# Fitting a minibinder to a HIT domain-containing protein

The target is a HIT domain-containing protein, possibly just one domain of it, and the binder is an 83-residue minibinder. The structures and binding outcomes described here are all computational predictions rather than experimental observations.

Target sequence: MAYDDQNIFARILRGELPAIKVYEDDKVLAFMDIMPQAEGHTLVIPKSPAETLLDLDAEDAAYTIQIVQKIARAIEKGLDAKGIVLMQLSGASAGQTVPHVHFHLIPSSIHELGRHAATMGDTDKIQALAEKIKAAL

Starting design: SNEEKLEKFKEEMEKRFPKAFIAFDRTRDKGDEEYTINIIFLEKDKSGKLKVVDAFERRAKPEELDEALEEAKKFLEKVEKER

In silico complex, binder last:
Amino acid sequence: MAYDDQNIFARILRGELPAIKVYEDDKVLAFMDIMPQAEGHTLVIPKSPAETLLDLDAEDAAYTIQIVQKIARAIEKGLDAKGIVLMQLSGASAGQTVPHVHFHLIPSSIHELGRHAATMGDTDKIQALAEKIKAAL
Amino acid sequence: SNEEKLEKFKEEMEKRFPKAFIAFDRTRDKGDEEYTINIIFLEKDKSGKLKVVDAFERRAKPEELDEALEEAKKFLEKVEKER
């Protein structure tokens, strides 16, 4: 199965769709989820064209988890988060909806995460949260 | 095919709703497949930058696709009416 480069995260990486970015280098992008499960819900994606963690090159995975750690620390400090869920879903059966590997950082209890469809968040509030995360990098 | 149905929907809806970006994502797990319909509704802010003003996400198994597309269409009609 070939990677589908028309998914929404691939389009964000190419600059075809906007994103509220908090970190970017030549291998990784971190940006705010616009349909957040909790305030500060952040996504970290490798730029490598892989659908799941199972497909991702090992060196890219190792680097990406270091950036996930960096962003998680910035969320804790910048948003005064008490706990953070780290989640990566591999496949539709696990609940994956975008076929580009991404790591969720959700400042919430696992017991509060819902199964119903998320709704659009307040963009101005999300931007303000992004500024706090960036300041704590 | 389901892919042709999705492409036709995208073409018709983006023509009708030029502020909408519509993407279909397909995930597969051991021969099973699921579609996700993503819609990003965009407007330019005062500075001329594109801003997301609404979004829609709907997961659908192949047998649910017609229902999911109808929901996506209703979302687009609602957002346009409100904007």

The binder lays a three-stranded sheet against a surface made mostly of loops. On the first strand, Phe21 rests on target Arg11 and Leu17, Asp25 on target Asn7 and Pro99, and Thr27 on target Ala92 and Gln96. In the following loop, Asp29 hydrogen-bonds to target Ser93. The second strand brings Thr36 to target Thr97 and Asn38 to target Ile8. On the third, Val52 sits among target Pro18, Ile34 and Met120, while Ala55 and Glu57 cover target Met35.

Below, target residues are always marked as such, and all others are the binder's.

## 1. Positions 22, 25, 54 and 55

This candidate has aspartate in place of Ile22, phenylalanine in place of both Asp25 and Asp54, and leucine in place of Ala55. Calculations indicate that the set strongly disfavors complex formation.

No reliable binding pose emerges. A ring may crowd target Asn7 and Pro99, or a charge at position 22 may unsettle the sheet, but the effects cannot be separated. The starting design remains the current lead.

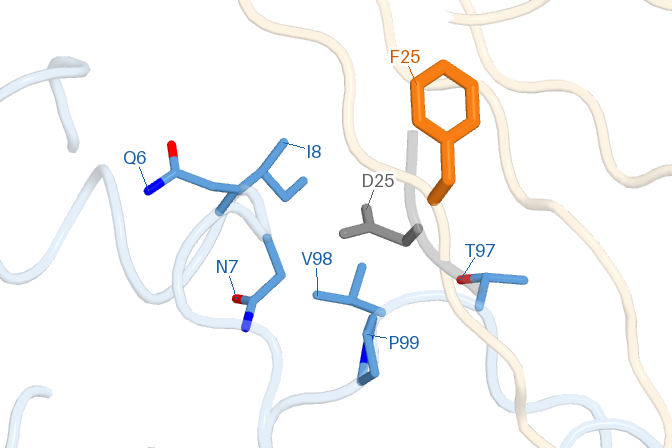
Phenylalanine in place of Asp25, laid onto the earlier pose near target Asn7, Ile8 and Pro99, with the old side chain gray, the new one orange and target residues blue. Throughout, dashed lines are the polar contacts of just the one model drawn; the text counts only contacts that most of the models share.

## 2. Position 25

If we introduce glutamate in place of Asp25, we see tighter predicted binding.

Glutamate keeps the contacts with target Asn7 and Pro99 and adds a hydrogen bond to the backbone of target Ile8, probably thanks to the reach of its extra methylene. Nearby, Thr27 gains a bond to the backbone of target Gln96, while Thr36 loses its bond to target Thr97. This becomes the current lead.

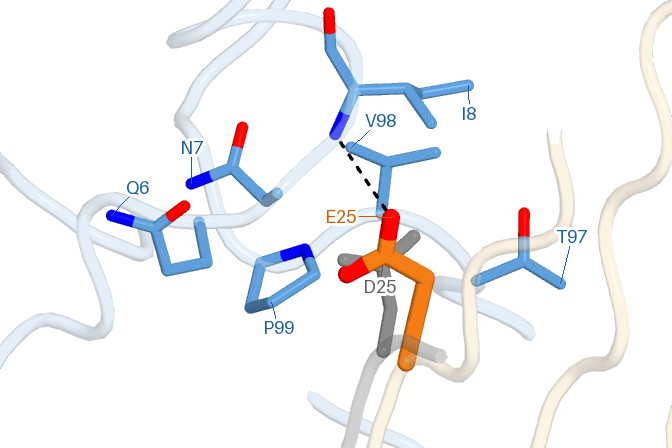
Glutamate in place of Asp25, beside target Asn7, Ile8 and Pro99.

## 3. Positions 26 and 57

Carrying tyrosine in place of Arg26 and serine in place of Glu57, the binder is expected to attach far less firmly.

Arg26 only grazes target Pro99, whereas Glu57 lies on target Met35 and bonds to target Thr97. Serine may be too short for that site, but the candidate cannot be placed with confidence and either edit could be responsible. Both are dropped.

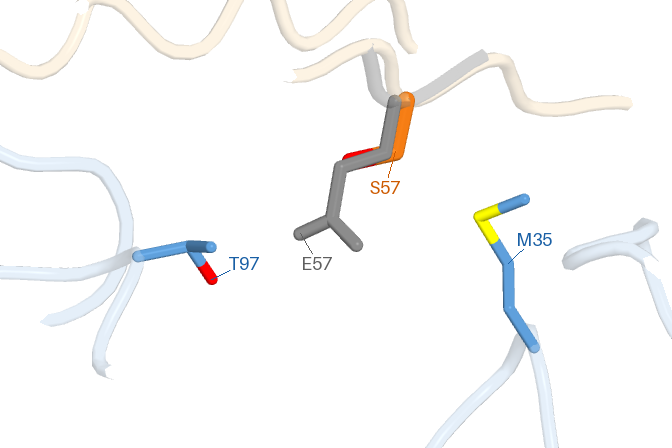
Serine in place of Glu57, with target Met35 and Thr97.

## 4. Position 32

For asparagine in place of Asp32, the computed verdict is a gain.

This loop residue moves from brushing target Ala92 and Ser93 to resting against them. A neutral amide is easier to shield from water than a carboxylate, which plausibly allows the closer approach. The edit is kept.

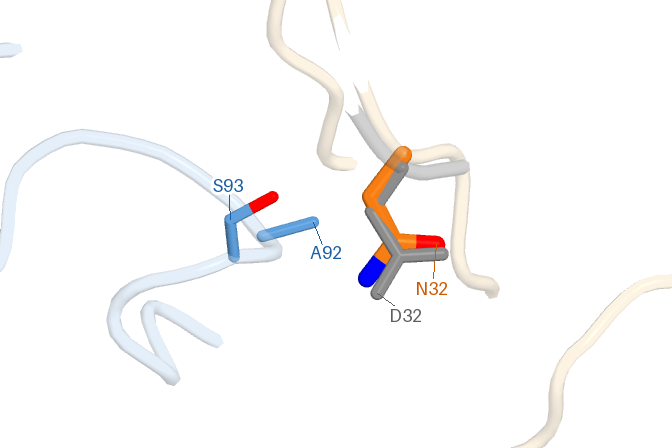
Asparagine in place of Asp32, next to target Ala92 and Ser93.

## 5. Positions 21 and 25

According to the prediction, a candidate with tyrosine in place of Phe21 and alanine in place of Glu25 binds worse than the current lead.

Tyrosine preserves the ring's packing and adds hydrogen bonds to target Arg11 and the backbone of target Gln6. Alanine still meets target Pro99 but gives up target Asn7 and Ile8, including the backbone bond, and Thr27 loses its bond to target Gln96. The losses appear to outweigh whatever tyrosine offers, and neither edit is kept.

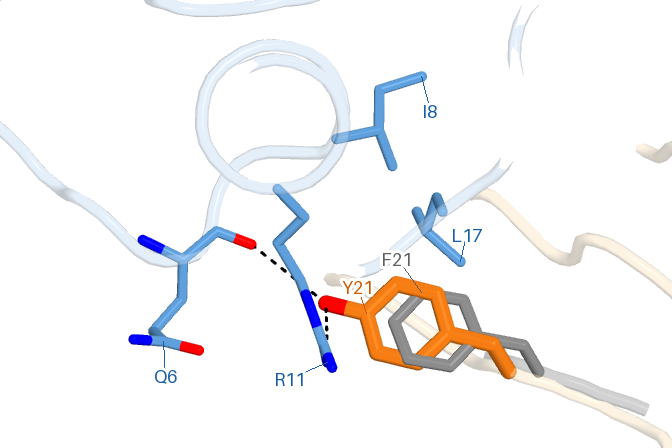
Tyrosine in place of Phe21, with target Gln6, Arg11 and Leu17.

## 6. Position 29

With isoleucine in place of Asp29, the modelled grip is far looser than before.

Asp29 hydrogen-bonds to both the backbone and the side chain of target Ser93. Isoleucine's side chain can do neither, and no convincing pose remains, suggesting that this polar contact anchors the loop. Aspartate stays.

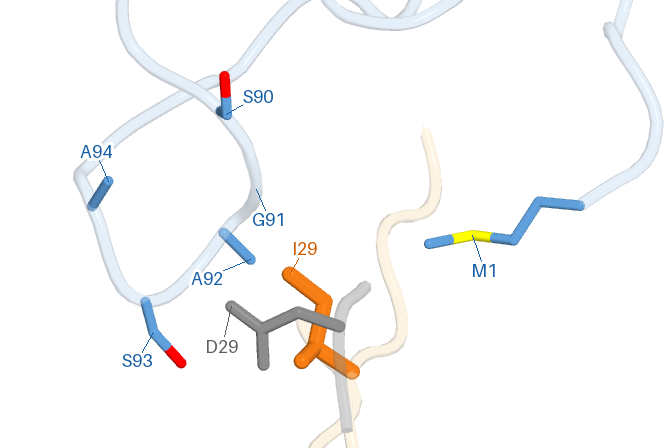
Isoleucine in place of Asp29, near target Gly91, Ala92 and Ser93.

## 7. Positions 50 and 51

Calculations indicate that valine in place of Leu50, with phenylalanine in place of Lys51, strongly disfavors the complex.

Position 50 skims target Pro18 either way. Lys51 has only glancing contact with target Pro18 and Asp124 in the current lead, and phenylalanine makes no lasting contact. Such small changes do not explain so large a loss. The pair is discarded.

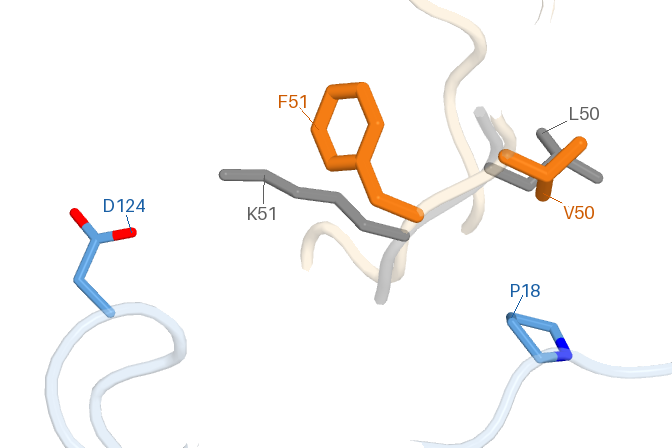
Phenylalanine in place of Lys51 and valine in place of Leu50, with target Pro18 and Asp124.

## 8. Positions 25 and 28

If we put isoleucine in place of Glu25 and leucine in place of Arg28, predicted binding becomes much looser.

There is no dependable pose to inspect. Isoleucine cannot reproduce glutamate's bond to the backbone of target Ile8, a likely cost, although replacing Arg28, which leans on target Met1, may contribute. The current lead stands.

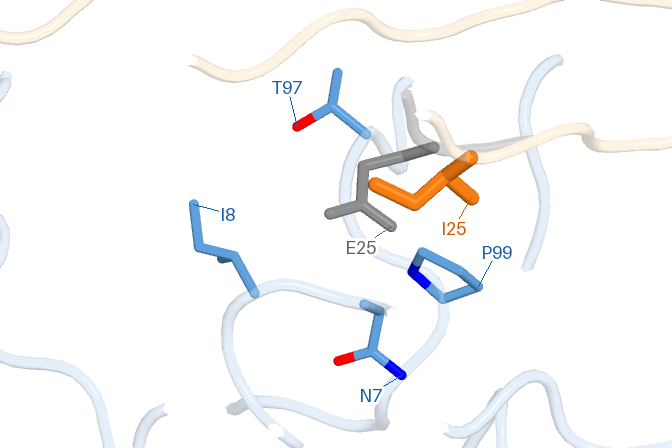
Isoleucine in place of Glu25, with target Asn7, Ile8 and Pro99.

## 9. Positions 52 and 54

Given asparagine in place of Val52 and leucine in place of Asp54, the binder is predicted to attach much less firmly.

Val52 occupies the greasy patch formed by target Pro18, Ile34 and Met120, while Asp54 hardly reaches the target. The candidate finds no trustworthy pose. An amide probably suits that patch poorly, though the leucine may share the blame. Neither edit goes forward.

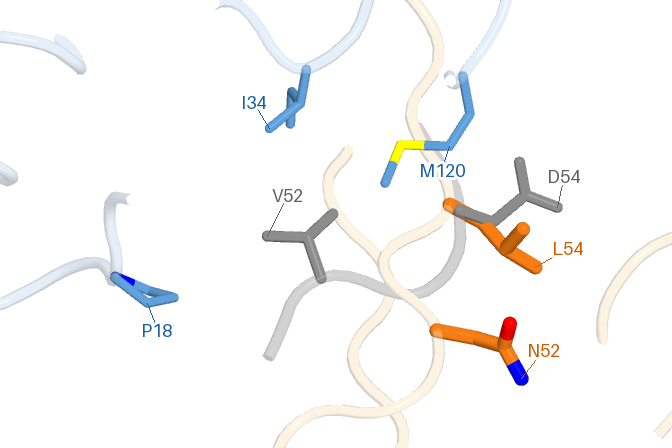
Asparagine in place of Val52 and leucine in place of Asp54, laid onto the earlier pose beside target Pro18, Ile34 and Met120.

## 10. Position 36

For leucine in place of Thr36, the calculated verdict is a large loss.

Thr36 sits against target Thr97, and with leucine the binding pose becomes uncertain. The site may have room only for a small side chain, or may depend on threonine's hydroxyl and its preference for strands. Threonine stays.

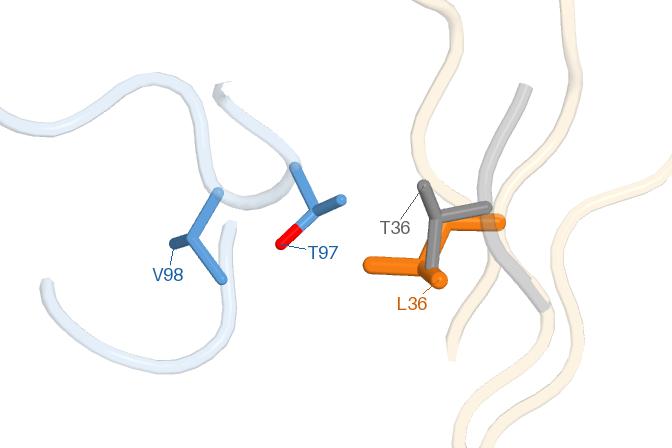
Leucine in place of Thr36, beside target Thr97 and Val98.

## 11. Positions 21 and 50

A candidate with proline in place of Phe21 and isoleucine in place of Leu50 is predicted to bind far worse than the current lead.

Proline retains target Leu17 but loses target Arg11, while position 50 changes little. Further off, Val52 parts from target Ile34 and Ala55 from target Met35. Proline lacks a backbone NH and may distort the sheet, which would account for those distant losses. Both edits are dropped.

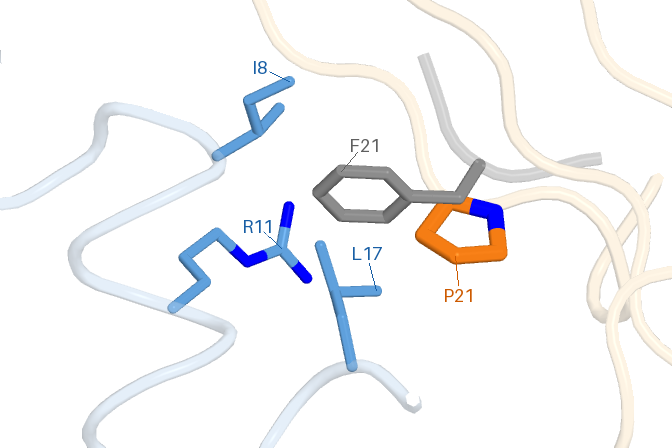
Proline in place of Phe21, with target Ile8, Arg11 and Leu17.

## 12. Positions 27 and 59

With valine in place of Thr27 and glutamine in place of Arg59, the computed grip is tighter than before.

Valine keeps threonine's packing and adds target Gly91, but gives up the hydrogen bond to the backbone of target Gln96. Gln59 now bonds to that residue's backbone, where arginine simply lay on target Thr97, and Thr36 regains its bond to the backbone of target Thr97. The edits seem to divide packing and bonding between them, and both join the current lead.

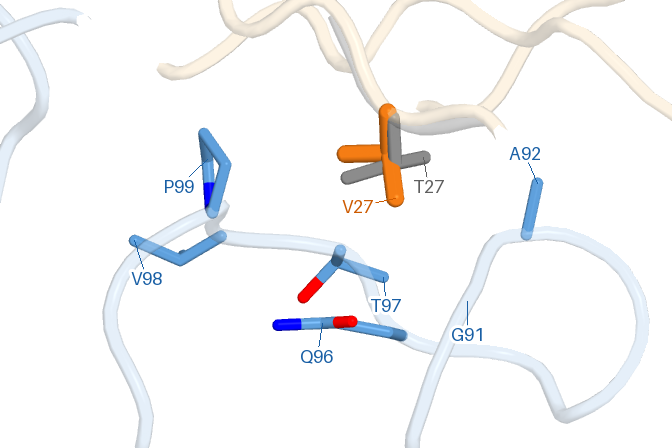
Valine in place of Thr27, among target Gly91, Ala92, Gln96, Thr97 and Pro99.

## 13. Positions 5 and 40

Calculations indicate that leucine in place of both Lys5 and Ile40 favors complex formation.

Position 5, in the first helix, has no stable target contact, and position 40 meets target Leu17 before and after. The backbone of Val52 even loses a bond to target Thr123, so the contacts leave the gain unexplained. Both leucines are carried forward.

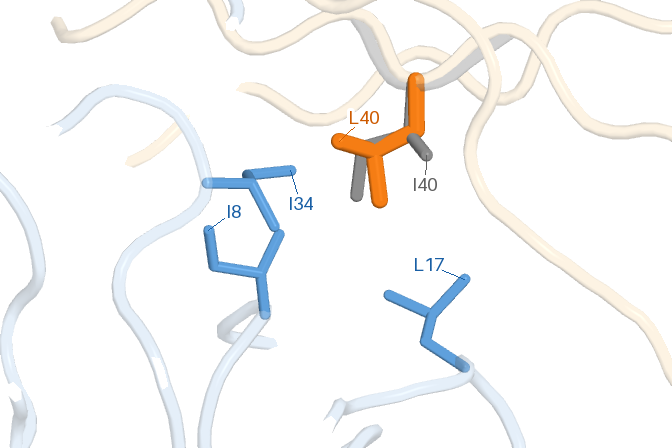
Leucine in place of Ile40, with target Ile8, Leu17 and Ile34.

## 14. Positions 28 and 54

If we introduce glutamate in place of both Arg28 and Asp54, we see looser modelled binding.

Position 28 leaves target Met1, while position 54 stays marginal. In the loop after position 28, Asp29 loses a bond to the backbone of target Ala92, and Asn32 trades its packing for a bond to target Ser93. This disturbance may outweigh new packing by Ala55 and Gln59. The current lead is unchanged.

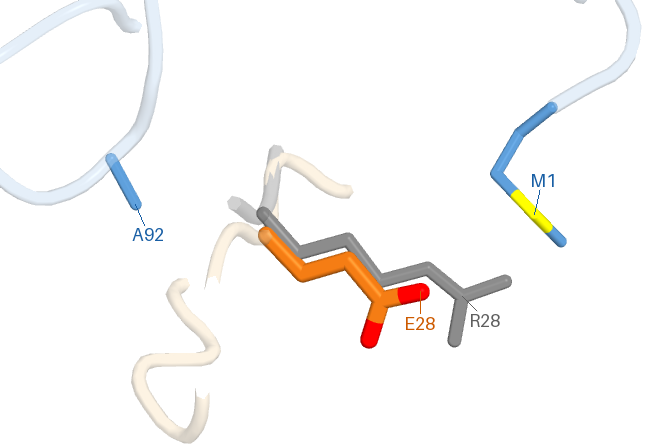
Glutamate in place of Arg28, with target Met1 and Ala92.

## 15. Position 54

Carrying alanine in place of Asp54, the binder is expected to attach about as firmly as before.

Either residue only skims target Met120, and a new contact between Ala55 and that methionine brings no clear benefit. The carboxylate looks dispensable, but with nothing gained, Asp54 stays.

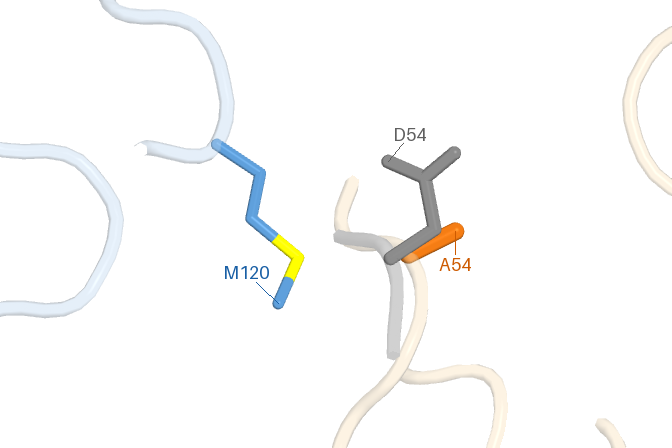
Alanine in place of Asp54, near target Met120.

## 16. Positions 23, 34, 38 and 57

Here we have serine in place of both Ala23 and Glu34, isoleucine in place of Asn38, and lysine in place of Glu57. According to the prediction, this candidate binds better than the current lead.

Ile38 gives target Ile8 a hydrocarbon partner instead of an amide. Lys57 leaves target Thr97 but keeps target Met35 and reaches target Ala118, presumably using its long aliphatic stem. Position 23 remains peripheral, Ser34 eases off target Ala92, and Glu25 gains packing against target Ile8 and Val98. Better nonpolar matching is a reasonable explanation, though no single edit can be credited. All four are kept.

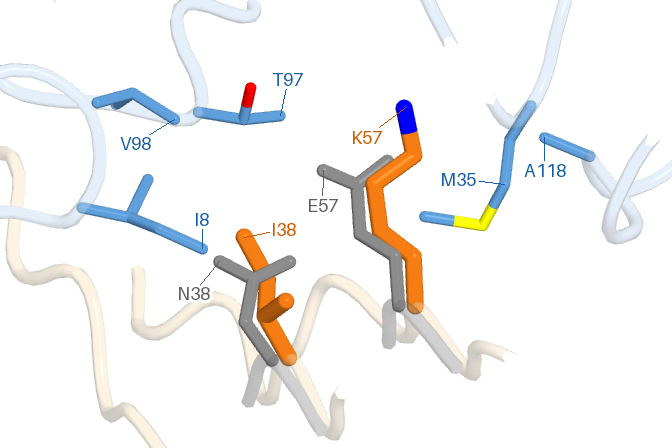
Lysine in place of Glu57 and isoleucine in place of Asn38, with target Ile8, Met35, Thr97 and Ala118.

## 17. Positions 26 and 34

With isoleucine in place of both Arg26 and Ser34, the predicted grip is looser than before.

The binder's Ile34 settles on target Ala92, and position 26 still scarcely meets target Pro99. Meanwhile Asp29 shifts its packing from target Gly91 to target Ala92, and Gln59 loses its bond to target Gln96. The added bulk may displace more useful contacts. Neither edit is kept.

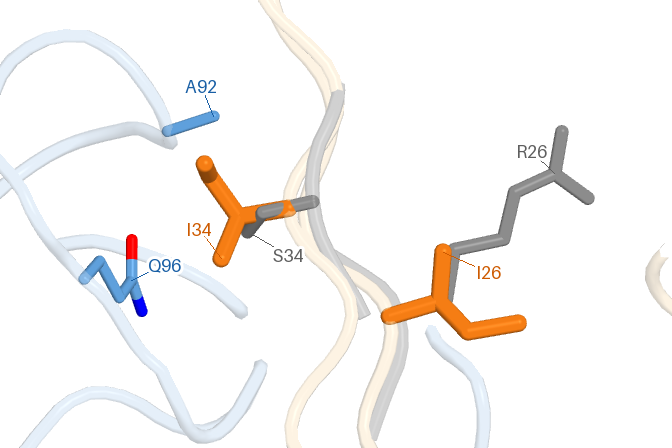
Isoleucine in place of both Ser34 and Arg26, with target Ala92 and Gln96.

## 18. Positions 33 and 53

For valine in place of Glu33 and phenylalanine in place of Val53, the computed verdict is neutral.

These positions remain on the fringes of target Ala92 and Met120 respectively, so the new hydrophobic groups apparently find little to cover. Asn32 loses its packing on target Ala92 with no evident net cost. The current lead stands.

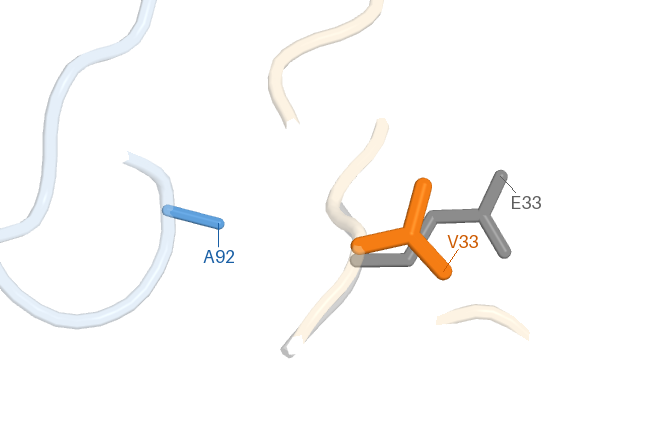
Valine in place of Glu33, near target Ala92.

## What this target wants

The best design is candidate 16, predicted to bind far better than the start and with a confidently modelled interface. It carries the new residues Leu5, Ser23, Glu25, Val27, Asn32, Ser34, Ile38, Leu40, Lys57 and Gln59.

Final design: SNEELLEKFKEEMEKRFPKAFISFERVRDKGNESYTIIILFLEKDKSGKLKVVDAFKRQAKPEELDEALEEAKKFLEKVEKER

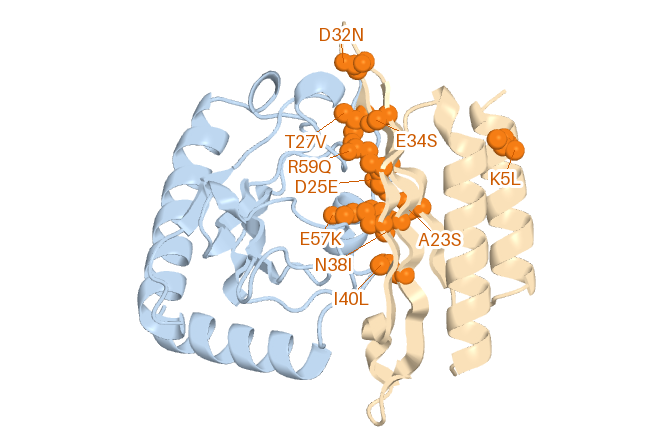
The whole final complex, with the target pale blue, the binder pale orange and the side chains that differ from the start as orange spheres.

The predictions favor polar side chains that reach the target's backbone: glutamate at 25 for target Ile8, aspartate at 29 for target Ala92 and Ser93, and glutamine at 59 for target Gln96. Around these they favor compact residues, with valine at 27, neutral asparagine at 32 and threonine at 36. Single edits support the choices at 25, 29, 32 and 36, while the others rest on combined edits and contacts.

Across the rest of the sheet, the favored contacts are largely nonpolar. Phe21 lies on target Arg11 and Leu17, the binder's Ile38 and Leu40 cover target Ile8, and its Leu42 and Leu50 meet target Pro18. Val52 and Ala55 share target Met120, and the long side chain of Lys57 spans target Met35 and Ala118.

The predictions argue against hydrophobic replacements at 29 and 36 and, less directly, at 25. Combined edits also caution against proline at 21, a polar residue at 52 and a very short one at 57. Extra hydrophobic surface at fringe positions such as 33 and 53 brings no predicted benefit, so it is best reserved for places where the sheet already meets nonpolar parts of the target.